Mutations in a nanobody modelled against a DUF1108 family protein

The target was a bacterial DUF1108 family protein, with the sequence: MYYKTDDVCQKIINVDGFDFRLRVKKRAYSVEIVVLDHEGNSIDGILVSDENDLYTALDILKQSIYEWIGY

The starting nanobody, numbered sequentially along its chain, was: QVQLQESGGGLVQAGGSLRLSCAASAALDSSYTVGWYRQAPGKERAAAAAASGRGRSIAADSVKGRFTISRDNAKNTVYLQMNSLKPEDTAVYYCAAARRFSSGLDYWGQGTQVTVSS

All structures and outcomes here were computed, and none was measured in a laboratory.

The first candidate changed the binder's Thr33 to Trp, in CDR1, and was predicted to bind more loosely than the baseline, the starting design. Threonine had rested on the target's Ile46 and Leu47 and hydrogen-bonded to the Leu47 backbone. Tryptophan left no reliable pose, perhaps because its indole was too large to fit against this strand.

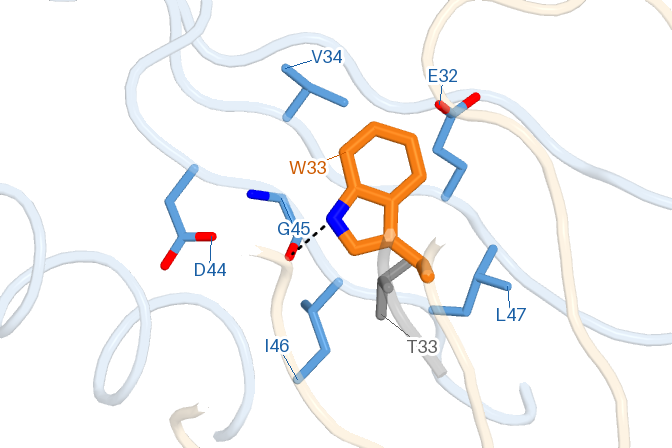
Thr33 to Trp near target Ile46 and Leu47, with the old side chain gray, the new one orange and target residues blue. The close-ups each come from a single predicted structure, whose polar contacts are dashed; only those that persist from model to model count as bonds in the text.

Following Ser57 to Val in CDR2 and Ser102 to Val in CDR3, the binder was expected to hold about as tightly as the baseline, which stayed. Position 57 remained peripheral. Val102 gave up serine's backbone hydrogen bonds to the target's Lys25 and Arg27, but a new one from binder Leu105 to Arg27 may have compensated.

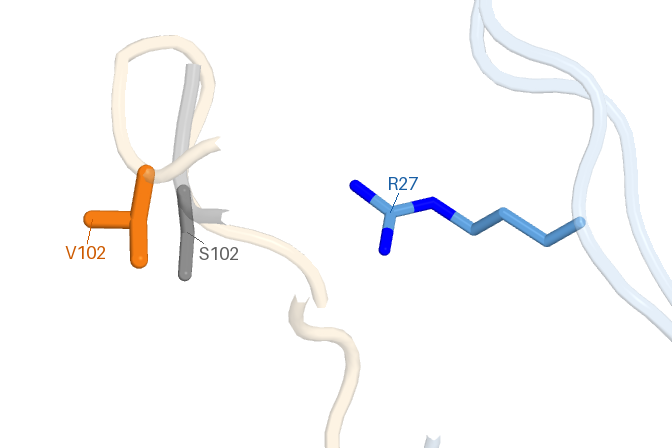
Ser102 to Val beside target Arg27.

Arg56 to Gly in CDR2, with Asp106 to Gln in CDR3, lowered predicted affinity. Arg56 had lain along the target's helix, forming a salt bridge with Glu67, while Asp106 had paired with target Arg27. Both charges were removed and no credible complex emerged, though either mutation could have been responsible.

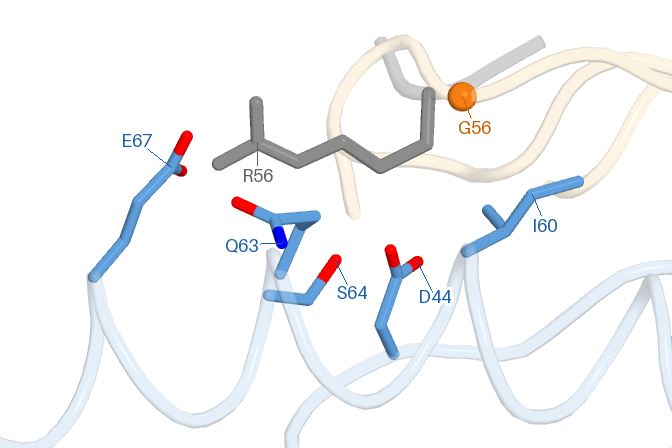
Arg56 to Gly near target Ile60, Gln63, Ser64 and Glu67.

For Thr33 to Asn with Leu105 to Ile, the prediction was a regression from the baseline. Leu105, in CDR3, had only grazed the target's Arg27. Asparagine's polar amide may have suited the target's Ile46 and Leu47 poorly, but the pose was too uncertain to tell.

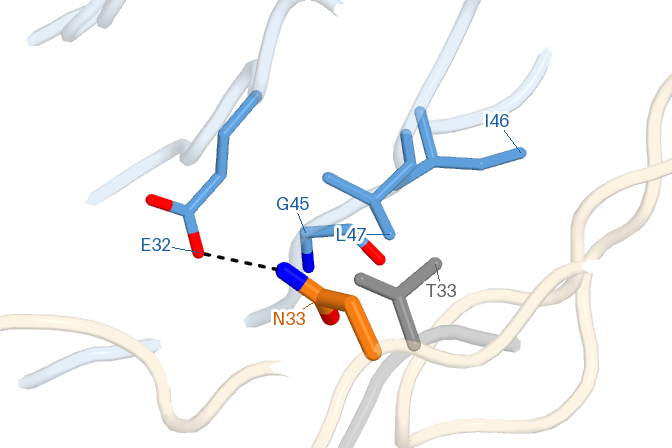
Thr33 to Asn near target Ile46 and Leu47.

Thr33 to Ala alone likely made the binder neither tighter nor looser, and was not kept. Alanine still packed on the target's Ile46 and Leu47, although the hydrogen bond disappeared. A compact side chain apparently mattered more here than a hydroxyl.

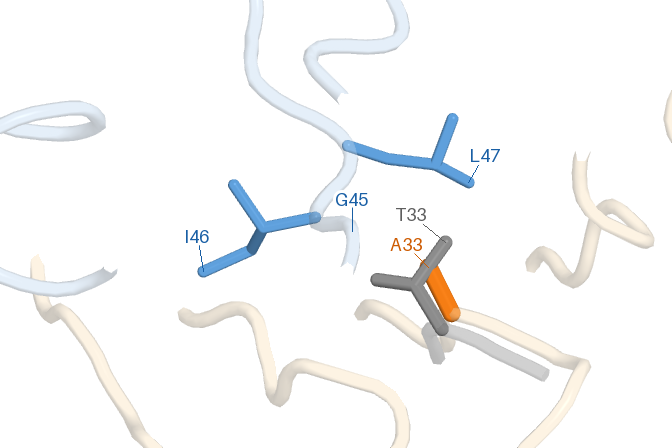
Thr33 to Ala against target Gly45, Ile46 and Leu47.

After Arg54 to Gly and Ser57 to Asp, both in CDR2, weaker binding was expected. Arg54 had packed on the target's Asp44 and Trp68 and formed a salt bridge with Glu67. Losing a positive charge and adding a negative one near this acidic surface might each have contributed to the absence of a dependable pose.

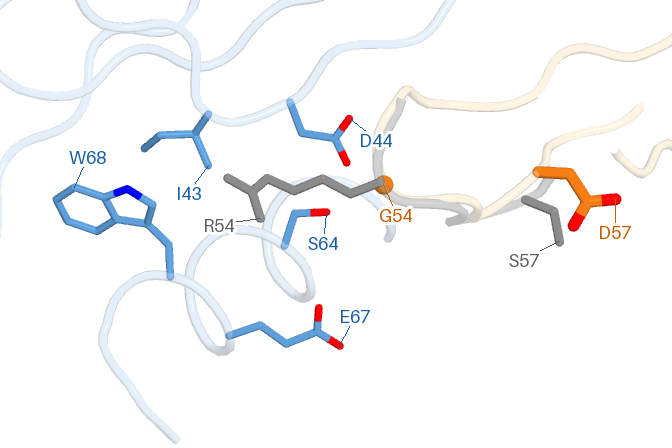
Arg54 to Gly and Ser57 to Asp, with target Asp44, Glu67 and Trp68.

Gly53 to Glu, also in CDR2, reduced computed affinity. The glycine backbone had hydrogen-bonded to the target's Asp44, and the mutant could not be placed with confidence. Glutamate may have crowded this close approach or repelled the aspartate.

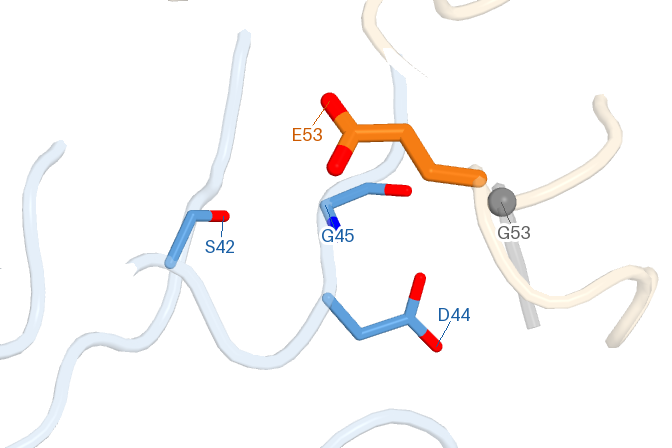
Gly53 to Glu near target Ser42, Asp44 and Gly45.

Thr33 to Ile with Asp106 to Trp was modelled as a step down from the baseline, with no trustworthy binding geometry. Isoleucine added bulk against the target's Ile46 and Leu47, while tryptophan removed the carboxylate that had engaged target Arg27 and Ser30. Their effects could not be separated.

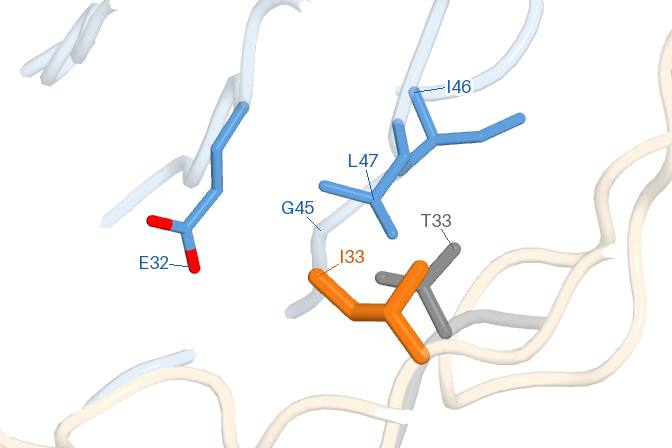
Thr33 to Ile near target Ile46 and Leu47.

Ala98 to Val and Leu105 to Gly, both in CDR3, likely made a tighter binder, which became the baseline. Valine kept alanine's contact with the target's Leu47 and also reached Arg27, which Gly105, like the leucine, merely brushed. Fuller packing was a plausible cause, although added flexibility from glycine could also have helped.

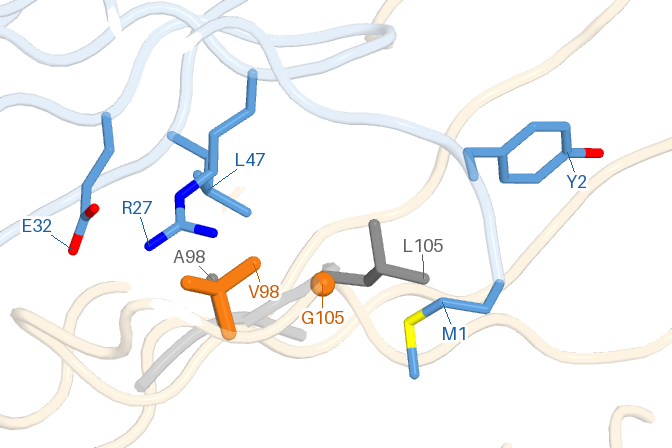
Ala98 to Val and Leu105 to Gly, with target Arg27 and Leu47.

Following Asp106 to Glu, the binder was predicted to bind far more tightly, and the mutation was carried forward. Aspartate had formed a salt bridge with the target's Arg27. Glutamate gave this up but packed on Arg27 and Tyr29, and hydrogen-bonded to Ser30 and to the backbone of Tyr29 and Ser30. One extra methylene apparently let the carboxylate settle into this target loop.

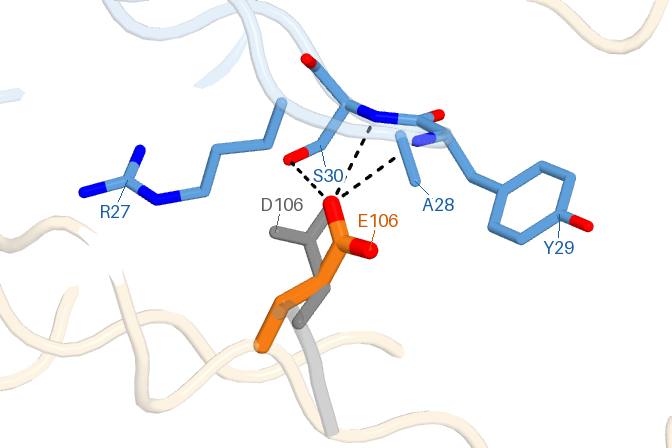
Asp106 to Glu at the target loop from Arg27 to Ser30.

Arg54 to Gln with Ile58 to Met, in CDR2, sharply lowered predicted affinity. Glutamine stayed on the target's Asp44 but lost arginine's contacts with Ile43, Ser64 and Trp68. Methionine kept isoleucine's packing on target Ile46, Thr56 and Ile60 and added Val48 and Ala57. Suspicion therefore fell on the loss of arginine, though neither mutation was tried alone.

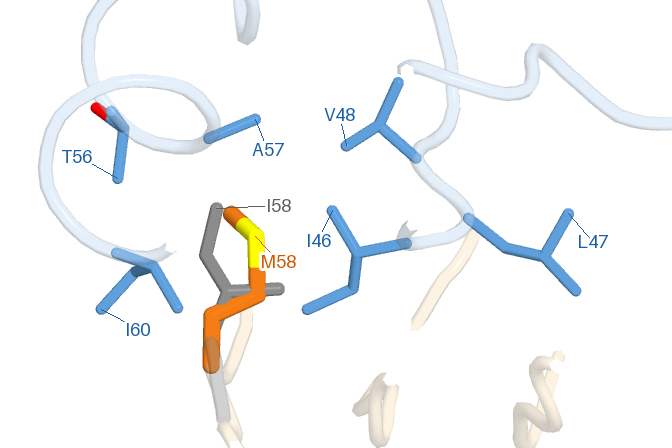
Ile58 to Met among target Ile46, Val48, Thr56, Ala57 and Ile60.

For Arg54 to Asn with Arg100 to His, the model indicated a large regression. Asparagine retained hydrogen bonds to the target's Ile43 and Asp44 but fell short of Ser64 and Trp68. His100, in CDR3, preserved arginine's contacts with target Asp44 and Gly45 and a hydrogen bond to Ser42. Again the shorter residue at position 54 seemed the likelier cause.

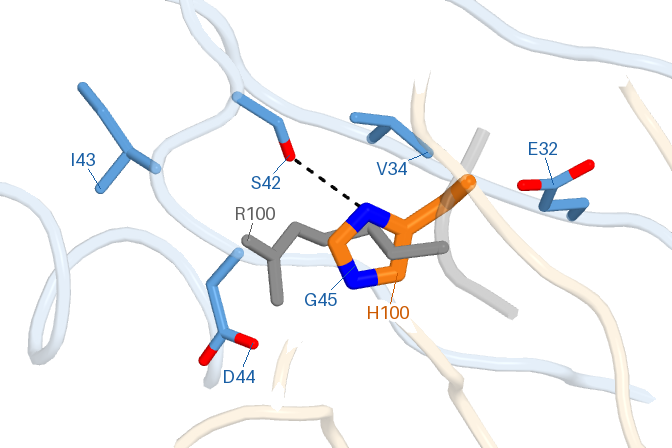
Arg100 to His near target Val34, Ser42, Asp44 and Gly45.

Arg100 to Leu likely left binding about as tight as in the baseline, which was retained. Leucine abandoned the hydrogen bonds to the target's Ser42 and packed on Glu32 and Gly45, while binder Gly53 gained a backbone hydrogen bond to Gly45. This arginine thus appeared replaceable, adding to the suspicion that Arg54 explained the preceding result.

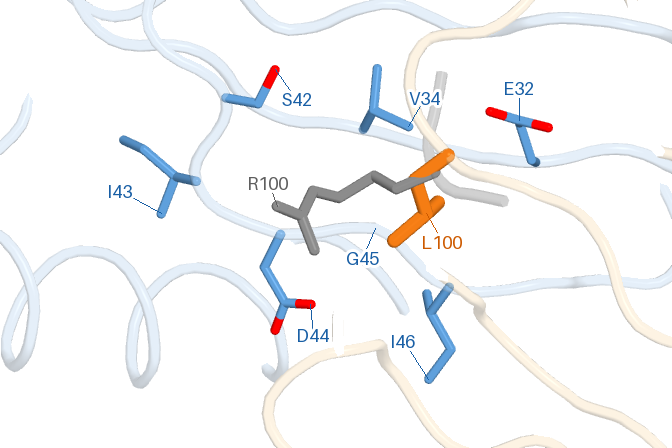
Arg100 to Leu near target Glu32, Ser42 and Gly45.

After Gly35 to Ala in CDR1 and Ser102 to Thr, the binder was expected to hold less tightly. Alanine packed on the target's Leu47, which glycine had scarcely reached, and Thr102 added a backbone hydrogen bond to target Lys25. These gains did not explain the decline, though binder Tyr37 lost contact with Leu47 and Thr33 with target Glu32 and Gly45, hinting at a small displacement.

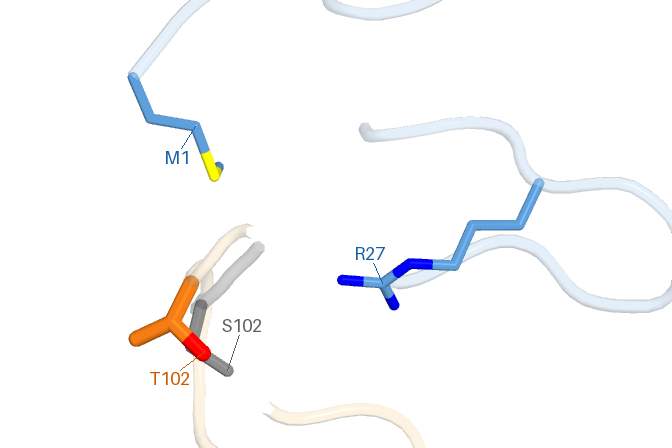
Ser102 to Thr near target Met1 and Arg27.

Thr33 to Ala with Glu106 to Asp lowered computed affinity. Alanine lost threonine's hydrogen bond to the target's Gly45. Aspartate recovered the salt bridge with target Arg27 but released the backbone of Tyr29 and Ser30. Since Ala33 had been tolerated on an earlier baseline and Glu106 had helped on its own, the reversion probably did the harm.

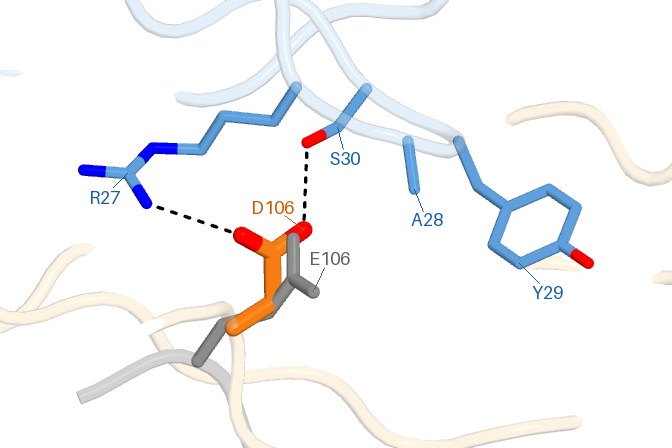
Glu106 to Asp beside target Arg27, Ala28, Tyr29 and Ser30.

Ser57 to Thr with Phe101 to Tyr, in CDR3, was a predicted improvement and became the baseline. Position 57 remained at the margin. Tyrosine kept the ring's packing on the target's Arg23, Lys25, Val34 and Leu36 and added hydrogen bonds to Asp7 and Arg23. A hydroxyl meeting the polar rim of this patch was the likelier explanation, although it was not isolated.

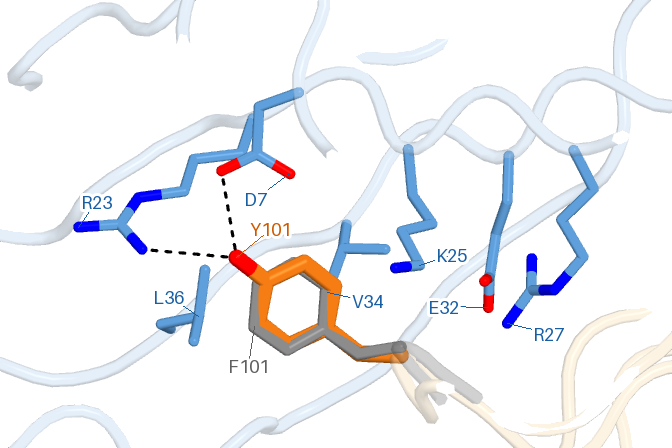
Phe101 to Tyr among target Asp7, Arg23, Lys25, Val34 and Leu36.

Ser52 to Phe, in CDR2, likely made a much looser binder. Serine had hydrogen-bonded to the target's Asp44. Phenylalanine could not do so and was probably too bulky for the site, and no convincing pose remained.

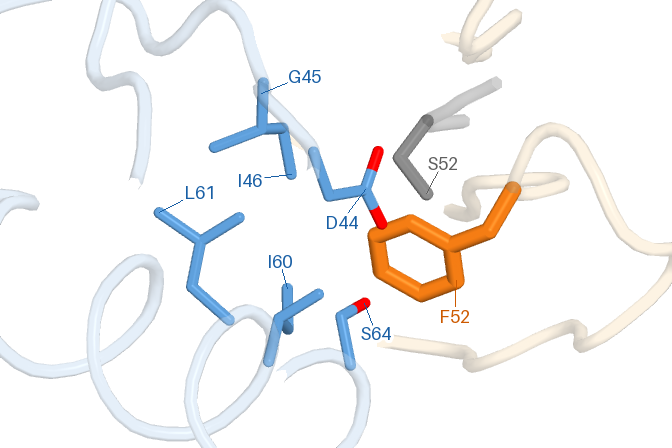
Ser52 to Phe near target Asp44, Ile46 and Ile60.

The best design carried Ser57 to Thr, Ala98 to Val, Phe101 to Tyr, Leu105 to Gly and Asp106 to Glu. It had a confidently modelled interface and was predicted to bind far better than the starting nanobody. Its sequence was: QVQLQESGGGLVQAGGSLRLSCAASAALDSSYTVGWYRQAPGKERAAAAAASGRGRTIAADSVKGRFTISRDNAKNTVYLQMNSLKPEDTAVYYCAAVRRYSSGGEYWGQGTQVTVSS

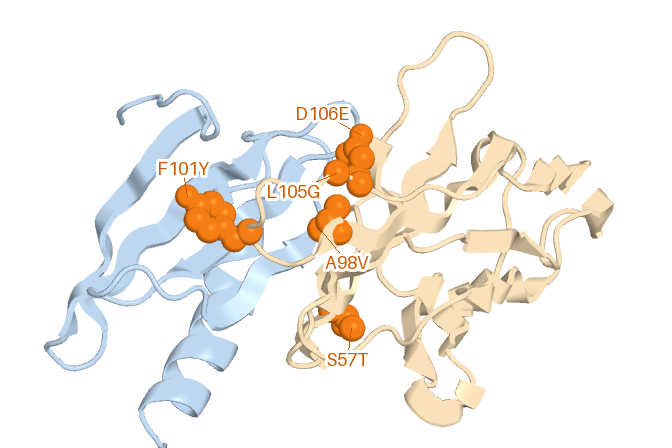
The final complex, with the target pale blue, the binder pale orange and side chains that differ from the start as orange spheres.

The predictions favored a close fit along the target strand from Asp44 to Leu47, with threonine or alanine at binder position 33, a small hydrogen-bonding residue at 52 and glycine at 53. Bulk at these positions, or an acid at 53, was best avoided. Arginines at 54 and 56 complemented the target helix around Glu67, and every candidate that replaced one did worse, though always alongside another mutation.

In CDR3, the clearest preference was for glutamate at 106, long enough to reach the backbone of the target's Tyr29 and Ser30. Valine at 98 against target Leu47 and Arg27, and tyrosine at 101 against target Asp7, Arg23, Val34 and Leu36, were each favored as part of a pair of mutations. Binder positions 57 and 100 appeared more forgiving, and extra contacts alone did not guarantee tighter predicted binding.